# Mutating a minibinder against the PI3K-C2β PX domain

A surface that mixes charged side chains with exposed leucines and prolines poses two problems for a binder: it must cover the nonpolar groups, and it must compensate any charge that it shields from water. The target here, the PX domain of human phosphatidylinositol 4-phosphate 3-kinase C2 domain-containing subunit beta, presents such a surface across several helices and loops.

Target sequence: GRISDVFLCRHEKIFHPNKGYIYVVKVMRENTHEATYIQRTFEEFQELHNKLRLLFPSSHLPSFPSRFVIGRSRGEAVAERRREELNGYIWHLIHAPPEVAECDLVYTFFHPLPRDE

Starting design, a helical minibinder of 89 residues: QNVLARLSSSKRRLRRIILNLLLMSISSIRRAGSDSPAGRAFREEYRAYLRRRFGVSPEEFDELMRRIGELLSRNSNYTAESLDAQLSQ

Predicted starting complex, target first:
């Protein structure tokens, strides 16, 4: 069903295939009481944005968070800042005009992958 | 590509979802290292998932992944829409 809400709940450290962070997203859909939880890396969000820019080069897409790390902040602090920024990004994405918010690419990004089951 | 030929025009969204999942699987496999144990594990996970959820046979999955990989080696800017057009020929 149509995505009615998204919330990036937390970051989690992962060690496989490589050390890094994943971000856990709660996805709510119309006509269901049951939320689904998906896990995506920062790079996967960036890939989504890059593909959306190809599909919608003139559309008002939300700004994507900077991947540039400033100063000595690393690890957990960067992951938490990214969680906050990505949460804002995905909120604006699902509230964009339906042409963007309901496109197949966005739908598939929030659809469960094998890792989410 | 038997799975795409089996889908009617009224199933365009389903076809695009499958292609997007295949593109995501390629990204995941490549990030893990295609020849690594983790990369092979991701491949098997997506292969089983597409069979379970969408009826894509293991043989169809392997062929689609090969064809999409060849297309991506020439042009990394394919979308599910442009892949759909290419694979429907």
């Amino acid at each position: 069903g149509r995505i009615s809400d998204v919330f990036l709940c937390r970051h989690e450290k992962i060690f496989h295939p490589n050390k890094g962070y994943i971000y856990v997203v709660k996805v709510m859909r119309e006509n269901t009481h049951e939320a689904t939880y998906i896990q995506r890396t920062f790079e996967e969000f960036q890939e989504l944005h890059n593909k959306l820019r190809l599909l919608f080069p003139s559309s008002h897409l939300p700004s994507f968070p900077s991947r540039f790390v400033i100063g000595r902040s690393r690890g957990e602090a960067v992951a938490e800042r990214r969680r906050e920024e990505l949460n804002g990004y995905i909120w604006h994405l699902i509230h964009a005009p339906p042409e963007v918010a309901e496109c197949d690419l966005v739908y598939t990004f929030f659809h469960p992958l094998p890792r989410d089951e | 590509q038997n799975v795409l030929a089996r889908l009617s025009s009224s199933k365009r969204r389903l076809r695009r979802i499958i292609l997007n999942l295949l593109l995501m699987s390629i990204s995941s496999i490549r990030r893990a290292g295609s020849d690594s144990p983790a990369g092979r594990a991701f491949r098997e996970e997506y292969r089983a998932y597409l069979r379970r959820r969408f009826g894509v046979s293991p043989e169809e999955f392997d062929e689609l992944m090969r064809r999409i990989g060849e297309l991506l080696s020439r042009n990394s800017n394919y979308t599910a829409e442009s892949l759909d057009a290419q694979l429907s020929q």

All structures and effects on binding described here are computed predictions, not measurements. Each mutant is made from the current lead, the best design up to that point, and is compared with it. Mutations always refer to the binder.

## Helix 1 and its flanking contacts

In the starting design, binder helix 1 runs across the target from Asp104 and Tyr107 to Glu44 and Glu47. Helix 2 lies against the target segment from Pro112 to Glu117, and a later binder loop meets the target's Leu54 and Leu55.

The Ser27→Gly/Asn77→Gly/Ala85→Ser mutant is predicted to bind more weakly than the starting design. Binder Ser27 originally hydrogen-bonds to target Glu47, Asn77 in the binder loop rests on target Leu54, and position 85 has no consistent partner. Glycine removes both contacting side chains and may loosen helix 1, but the mutant cannot be placed reliably enough to confirm this.

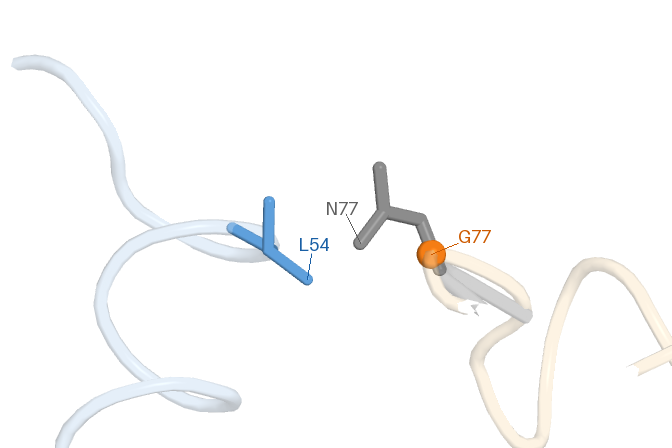
Asn77→Gly near target Leu54, with the old side chain in gray, the new residue in orange and the target in blue. The close-ups each come from a single predicted structure, whose polar contacts are dashed; the text counts only contacts that most of the models share.

With Ile17→Asn/Glu45→Val/Thr79→Ile, predicted affinity decreases. In the current lead these residues lie against the target's Tyr107, Pro114 and Leu55, respectively. Polar asparagine may be a poor substitute for isoleucine beside an aromatic ring, although the mutant's binding mode is uncertain and the three effects cannot be separated.

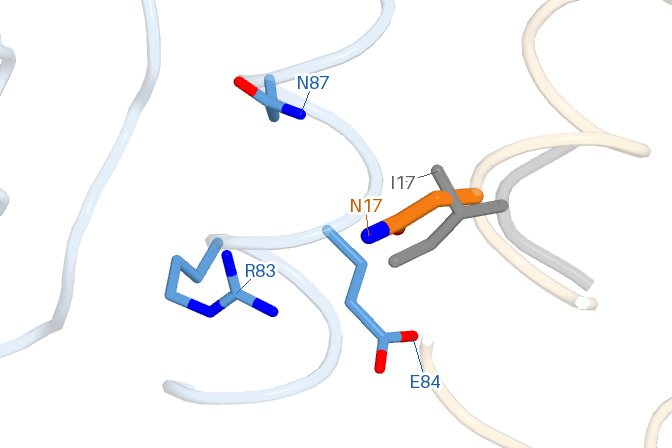
Ile17→Asn, with the old binder overlaid on the new pose, near target Arg83, Glu84 and Asn87.

Ser27→Asp alone is predicted to probably diminish binding. It replaces the hydroxyl that bonds to target Glu47 with a carboxylate. No dependable complex emerges, but repulsion between the two acids would be a reasonable explanation.

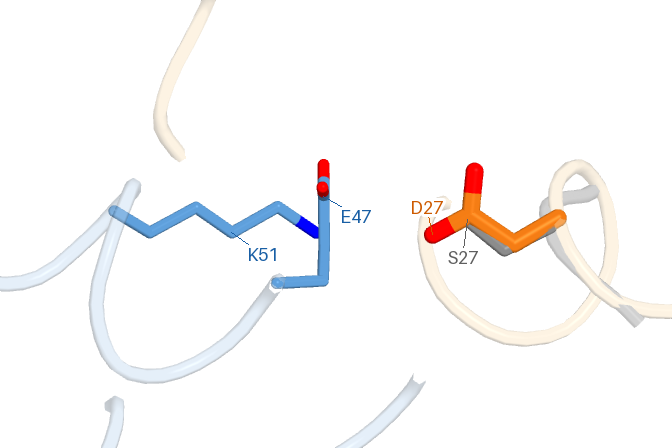
Ser27→Asp beside target Glu47 and Lys51.

The Met24→Phe/Ser28→Arg/Phe42→Glu mutant is expected, with some doubt, to be a weaker binder. In the current lead, Met24 touches target Leu113, Ser28 hydrogen-bonds to target Arg115, and Phe42 covers target Pro17. The new geometry is unresolved, though keeping the old one would bring two arginines together and set an acid against the proline ring.

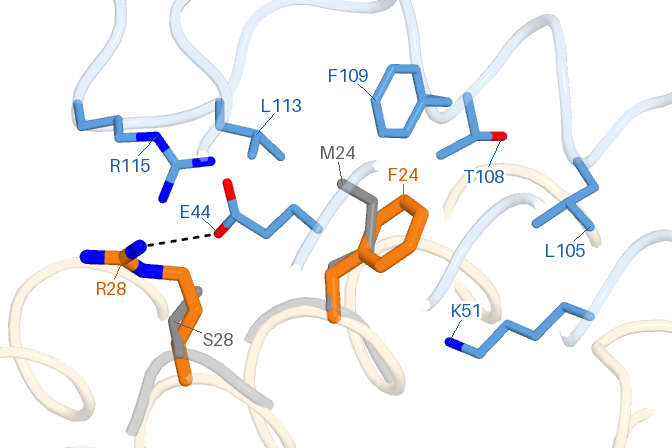
Met24→Phe and Ser28→Arg among target residues including Thr108, Phe109, Leu113 and Arg115.

## Helix 2 and the surrounding surface

Phe42→Arg/Arg52→Glu/Asn77→Asp leaves predicted affinity about the same, and the starting design remains the current lead. The mutations replace residues touching the target's Pro17 and Leu54 and reverse the charge that pairs with its Glu117. The mutant has no well-defined placement, and the contacts do not explain this tolerance.

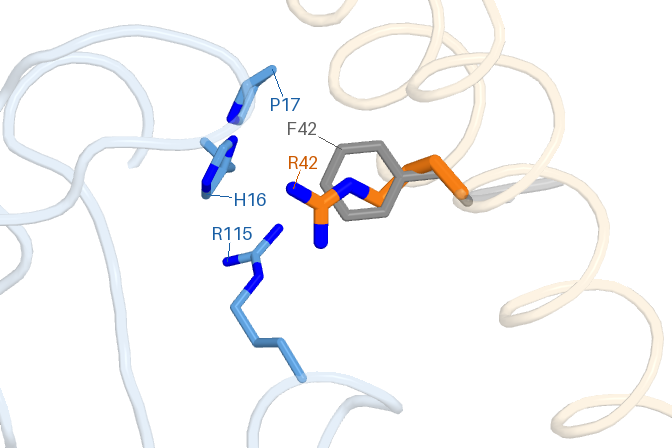
Phe42→Arg near target His16, Pro17 and Arg115.

Ala32→Met/Ala38→Leu/Tyr49→Ile is predicted to diminish binding. Binder Ala32 sits against target Pro17, which Ala38 only grazes. Binder Tyr49 hydrogen-bonds to the backbone of the target's Pro112 and lies along its Leu113, Pro114 and Glu117. Crowding near Pro17 or loss of the aromatic ring could be responsible, but the mutant complex is too uncertain to tell.

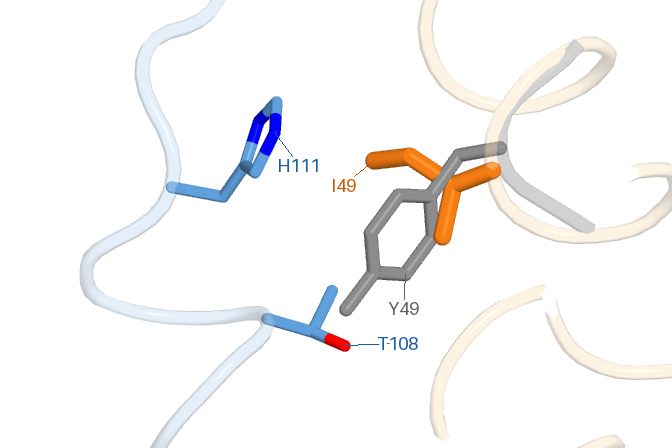
Tyr49→Ile, with the old binder overlaid on the new pose, near target Thr108 and His111.

Tyr49→Trp is predicted to boost binding greatly, and this mutant becomes the current lead. Tryptophan gives up the hydrogen bond to the target's Pro112 backbone, but spreads across its His111, Pro112, Leu113, Pro114 and Glu117 and hydrogen-bonds to Glu117. The larger indole probably suits this stretch because it offers the prolines a broad, flat face while retaining a hydrogen-bond donor. Elsewhere, binder Met24 gains contact with target Thr108. The improvement comes even though binder Arg13 and Asn77 lose their packing against the target's Tyr107 and Leu54, and binder Glu81 approaches the like charge of target Asp104.

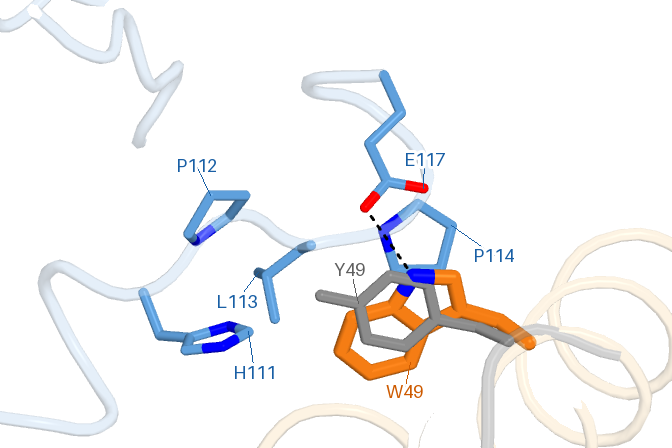
Tyr49→Trp against target His111, Pro112, Leu113, Pro114 and Glu117.

With Arg12→Glu/Pro58→Asp/Ala85→Arg, predicted affinity decreases sharply. These positions, in helices 1, 3 and 4, make no lasting contact with the target before or after mutation, so the effect is presumably indirect. Among other shifts, binder Met24 leaves the target's Thr108 and Phe109, and binder Tyr46 trades contact with target Pro114 for a hydrogen bond to target Arg115.

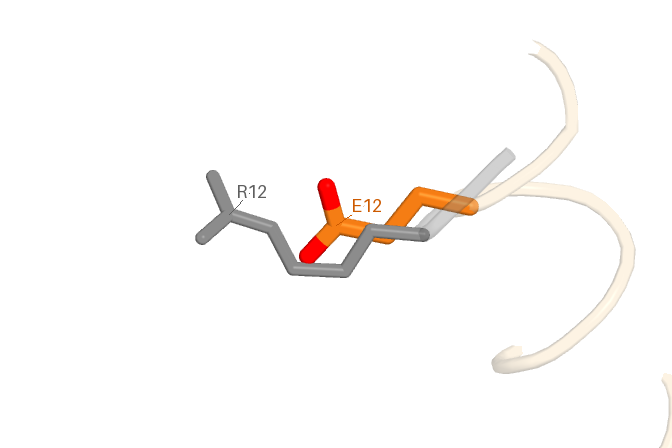
Arg12→Glu, with no target residue close enough to show.

The Met24→Val/Arg31→Tyr/Arg53→Asn mutant is predicted to bind far more weakly. In the current lead, Met24 nestles among the target's Thr108, Phe109 and Leu113, Arg31 forms salt bridges with its Glu44 and Glu47, and Arg53 hydrogen-bonds to its His111. The mutant finds no reliable orientation, plausibly because valine lacks methionine's reach and two positive charges disappear from an interface with several target acids.

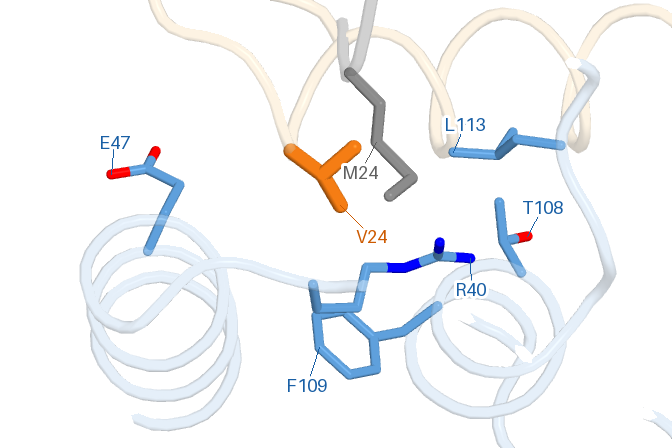
Met24→Val near target Arg40, Glu47, Thr108, Phe109 and Leu113.

Pro58→Asp on its own is expected to give a weaker binder. Neither residue engages the target from this site in helix 3. However, binder Arg31 loses its salt bridges to the target's Glu44 and Glu47, and binder Met24 exchanges target Thr108 for Arg40. Replacing the rigid proline may subtly alter how the helices sit.

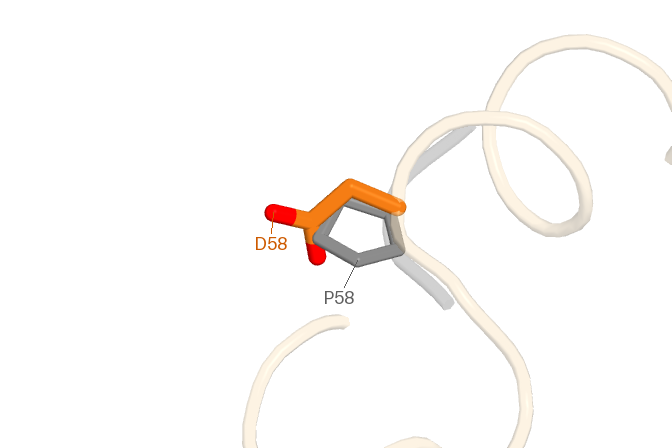
Pro58→Asp, with no target residue within drawing range.

For Trp49→Tyr/Asn77→Phe/Glu81→Tyr, predicted affinity decreases steeply. Tyrosine at binder position 49 recovers the bond to the target's Pro112 backbone but loses the His111 contact and the hydrogen bond to Glu117. Binder Phe77 reaches the target's Lys51 and Leu54, while Tyr81 relieves the like-charge approach to target Asp104 but no longer touches Leu55. Given the earlier single mutation at position 49, losing tryptophan probably accounts for much of the decline.

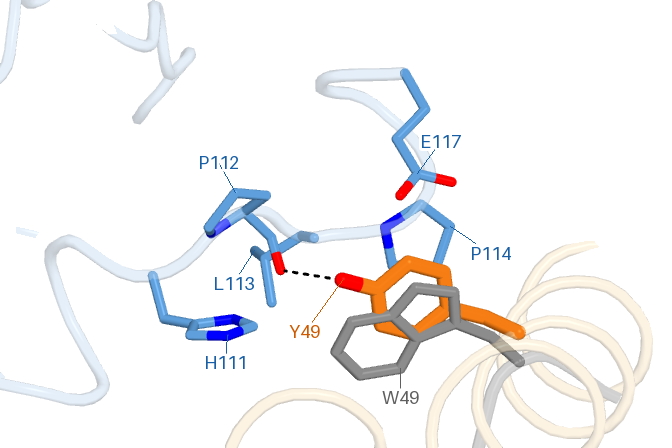
Trp49→Tyr beside target His111 through Pro114 and Glu117.

The Trp49→Arg mutant is expected to be a much weaker binder. Arginine could in principle pair with target Glu117, yet no convincing complex forms. This suggests that covering the target from His111 to Pro114 with a ring matters more here than offering a complementary charge.

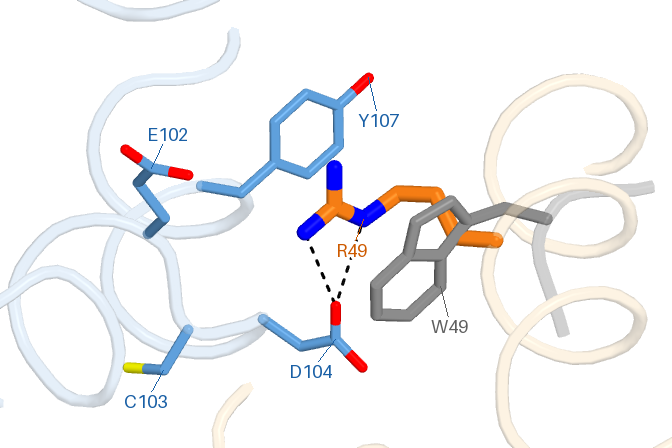
Trp49→Arg, with the old binder overlaid on the new pose, near target Glu102, Cys103, Asp104 and Tyr107.

## Helix 1 and the periphery

Ser9→Gly/Gly39→Ala/Ala85→Arg is predicted to diminish binding severely. None of the original residues contacts the target consistently, and the mutant's placement is uncertain. Adding a glycine to helix 1 and removing one from helix 2 might disturb the fold, but the contacts offer no explanation.

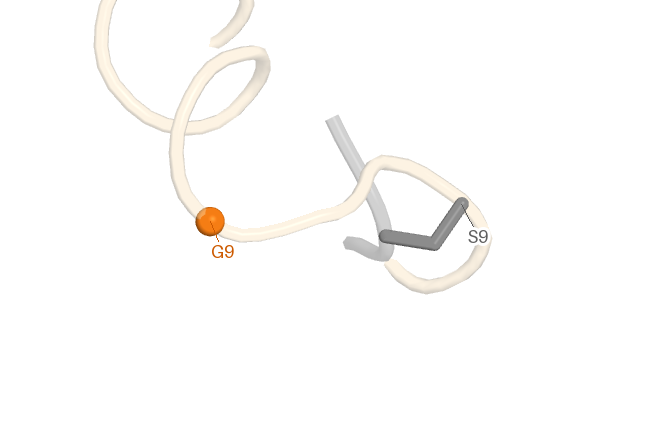
Ser9→Gly, with the old binder overlaid on the new pose and no target residue nearby.

The Ser28→Ile/Pro58→Asp/Asp84→Glu mutant is predicted to bind more tightly and becomes the current lead. Of the three sites, only position 28 touches the target, where serine's hydrogen bond to Arg115 gives way to packing by isoleucine. Binder Met24 also loses contact with target Thr108. Arginine's aliphatic stem can accept a nonpolar neighbor, and Pro58→Asp alone is unfavorable in the preceding lead, so Ile28 is a plausible contributor, though no mutant isolates it.

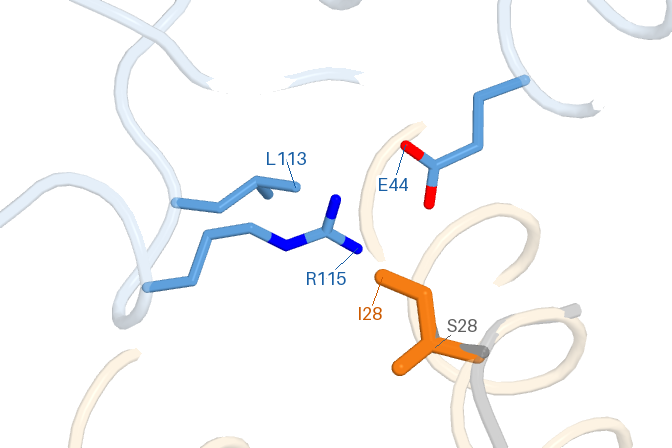
Ser28→Ile near target Glu44, Leu113 and Arg115.

With Asn2→Ser, predicted affinity decreases greatly. Binder Asn2 lies at the start of helix 1 without a regular target partner, and the mutant cannot be positioned with confidence. The contacts do not account for so large an effect.

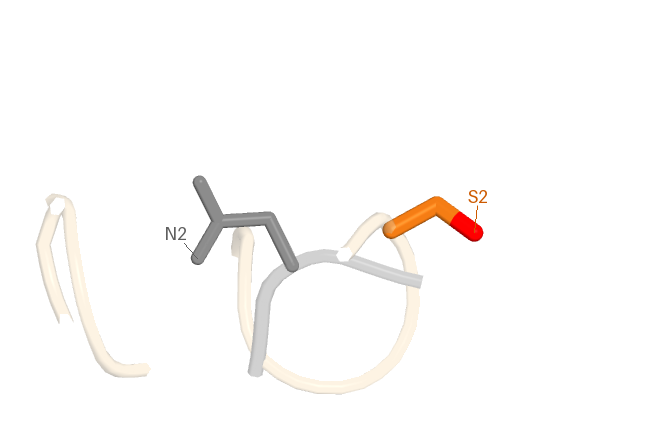
Asn2→Ser, with the old binder overlaid on the new pose and no target residue in range.

The Ile28→Tyr/Arg31→Trp/Trp49→Val mutant is expected to be a far weaker binder. Its Tyr28 still rests on target Arg115, and its Trp31 spreads over the target's Ile14, Pro17, Asn18 and Thr41, at the cost of the salt bridge to Glu47. Binder Val49 reaches only target Pro114, and binder Arg52 loses its pairing with Glu117. The new aromatic packing apparently cannot replace the lost charge pairs and loop coverage.

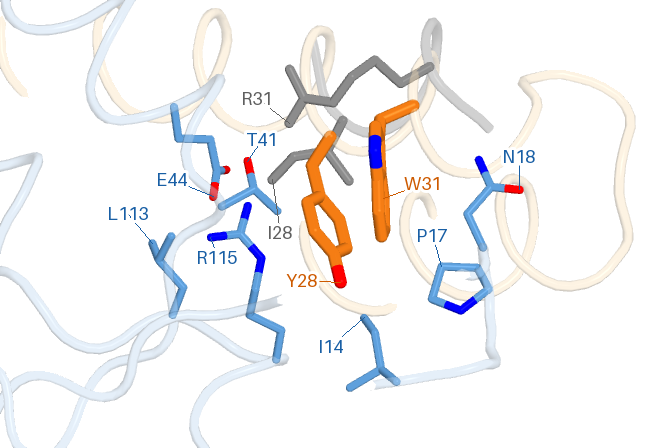
Arg31→Trp and Ile28→Tyr among target residues including Ile14, Pro17, Asn18, Thr41 and Arg115.

Asn20→Thr/Ile28→Gln/Arg52→Asn is predicted to diminish binding sharply. Binder Thr20 keeps contact with target Thr108 but not Leu105, Gln28 hydrogen-bonds to target Arg115 instead of packing against it, and Asn52 cannot maintain the salt bridge to target Glu117. That glutamate also loses its hydrogen bond from binder Trp49 and ends up near binder Glu45. A poorly compensated negative charge may therefore be part of the cost.

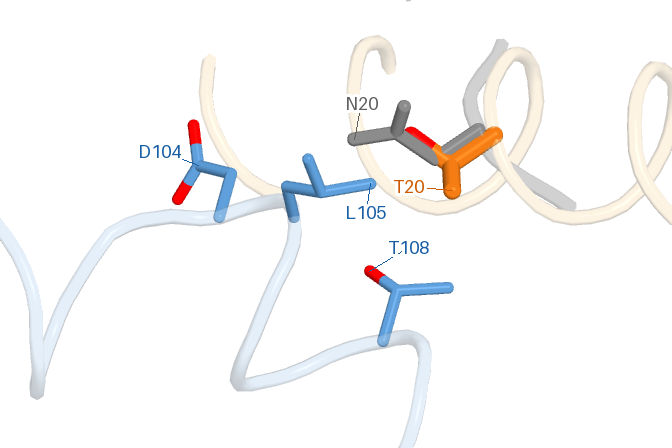
Asn20→Thr beside target Asp104, Leu105 and Thr108.

The Arg13→His/Arg31→Tyr/Ala32→Trp mutant is predicted to bind more weakly. The two arginines' salt bridges, to target Asp104 and Glu47 respectively, disappear, and the binder adopts a different pose. Its His13 has no stable partner, its Tyr31 meets target Leu55, Asp104 and Leu105, and position 32 moves from target Pro17 to a patch including Leu48, Leu105 and Phe109. The arginines may help set the original orientation, while the new rings may favor another surface.

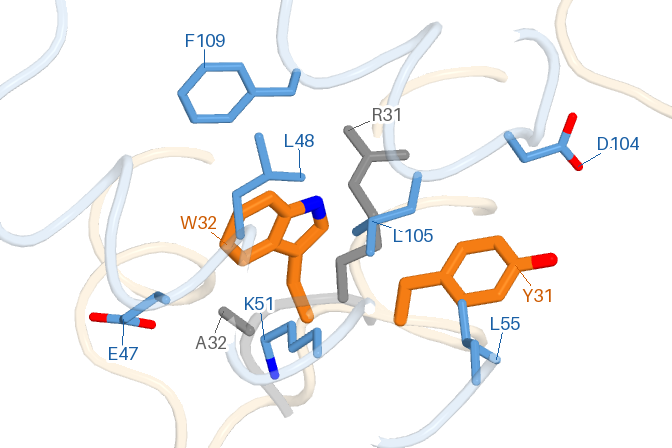
Arg31→Tyr and Ala32→Trp, with the old binder overlaid on the new pose, near target Glu47, Lys51, Leu55, Leu105 and Phe109.

With Arg12→Glu/Ser25→Ala/Ala85→Arg, predicted affinity increases, and the mutant becomes the current lead. None of these positions holds a persistent target contact before or after, so the contacts do not explain the gain. Alanine may stabilize helix 1, but its effect is not isolated. The other two mutations also occur in an earlier mutant predicted to bind far more weakly, which suggests that the surrounding sequence matters.

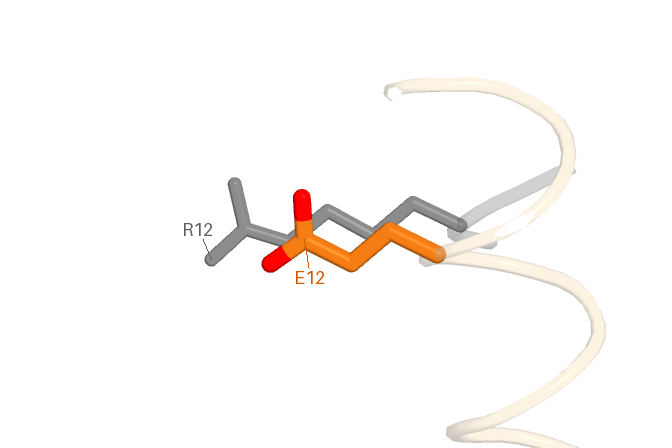
Arg12→Glu, with no target residue near enough to draw.

## The interface as a whole

The best design carries Arg12→Glu/Ser25→Ala/Ser28→Ile/Tyr49→Trp/Pro58→Asp/Asp84→Glu/Ala85→Arg. It is expected to be a far stronger binder than the starting design, and its interface is modelled with confidence.

Final sequence: QNVLARLSSSKERLRRIILNLLLMAISIIRRAGSDSPAGRAFREEYRAWLRRRFGVSDEEFDELMRRIGELLSRNSNYTAESLERQLSQ

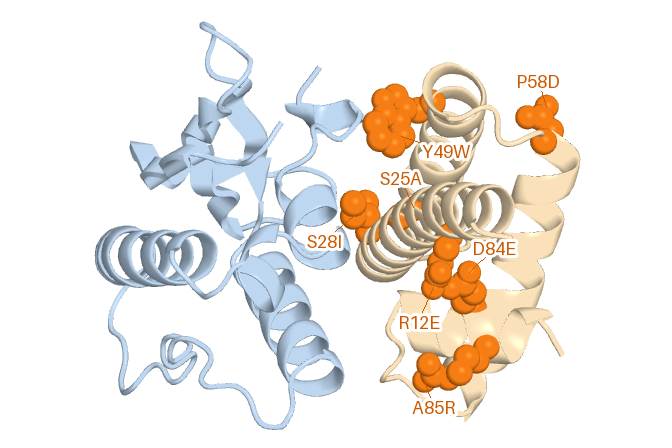
The final complex, with the target in pale blue, the binder in pale orange and the side chains that differ from the start as orange spheres.

The predictions most clearly favor tryptophan at binder position 49, where it covers the target's His111, Leu113 and Pro114 and hydrogen-bonds to Glu117. Tyrosine and arginine each fare far worse in direct comparisons. The favored design also meets the target's acids with arginines: binder Arg13 pairs with Asp104, Arg31 with Glu47, and Arg53 with Glu117. A small, neutral donor at binder position 27 gives Glu47 another partner.

Packing preferences are less certain because they rest on combined mutations. The predictions favor keeping nonpolar Ile17 on target Tyr107, flexible Met24 on target Arg40 and Phe109, and small Ala32 on target Pro17, along with Asn20 on target Leu105 and Thr108. Isoleucine at position 28 accompanies a gain, although its contact with target Arg115 does not persist in the final complex.

The predictions disfavor shrinking position 49, combinations that trade the interface arginines for aromatic or neutral residues, and probably an acid at position 27. Mutations away from the target can also shift predicted affinity in either direction, so they should not be assumed harmless.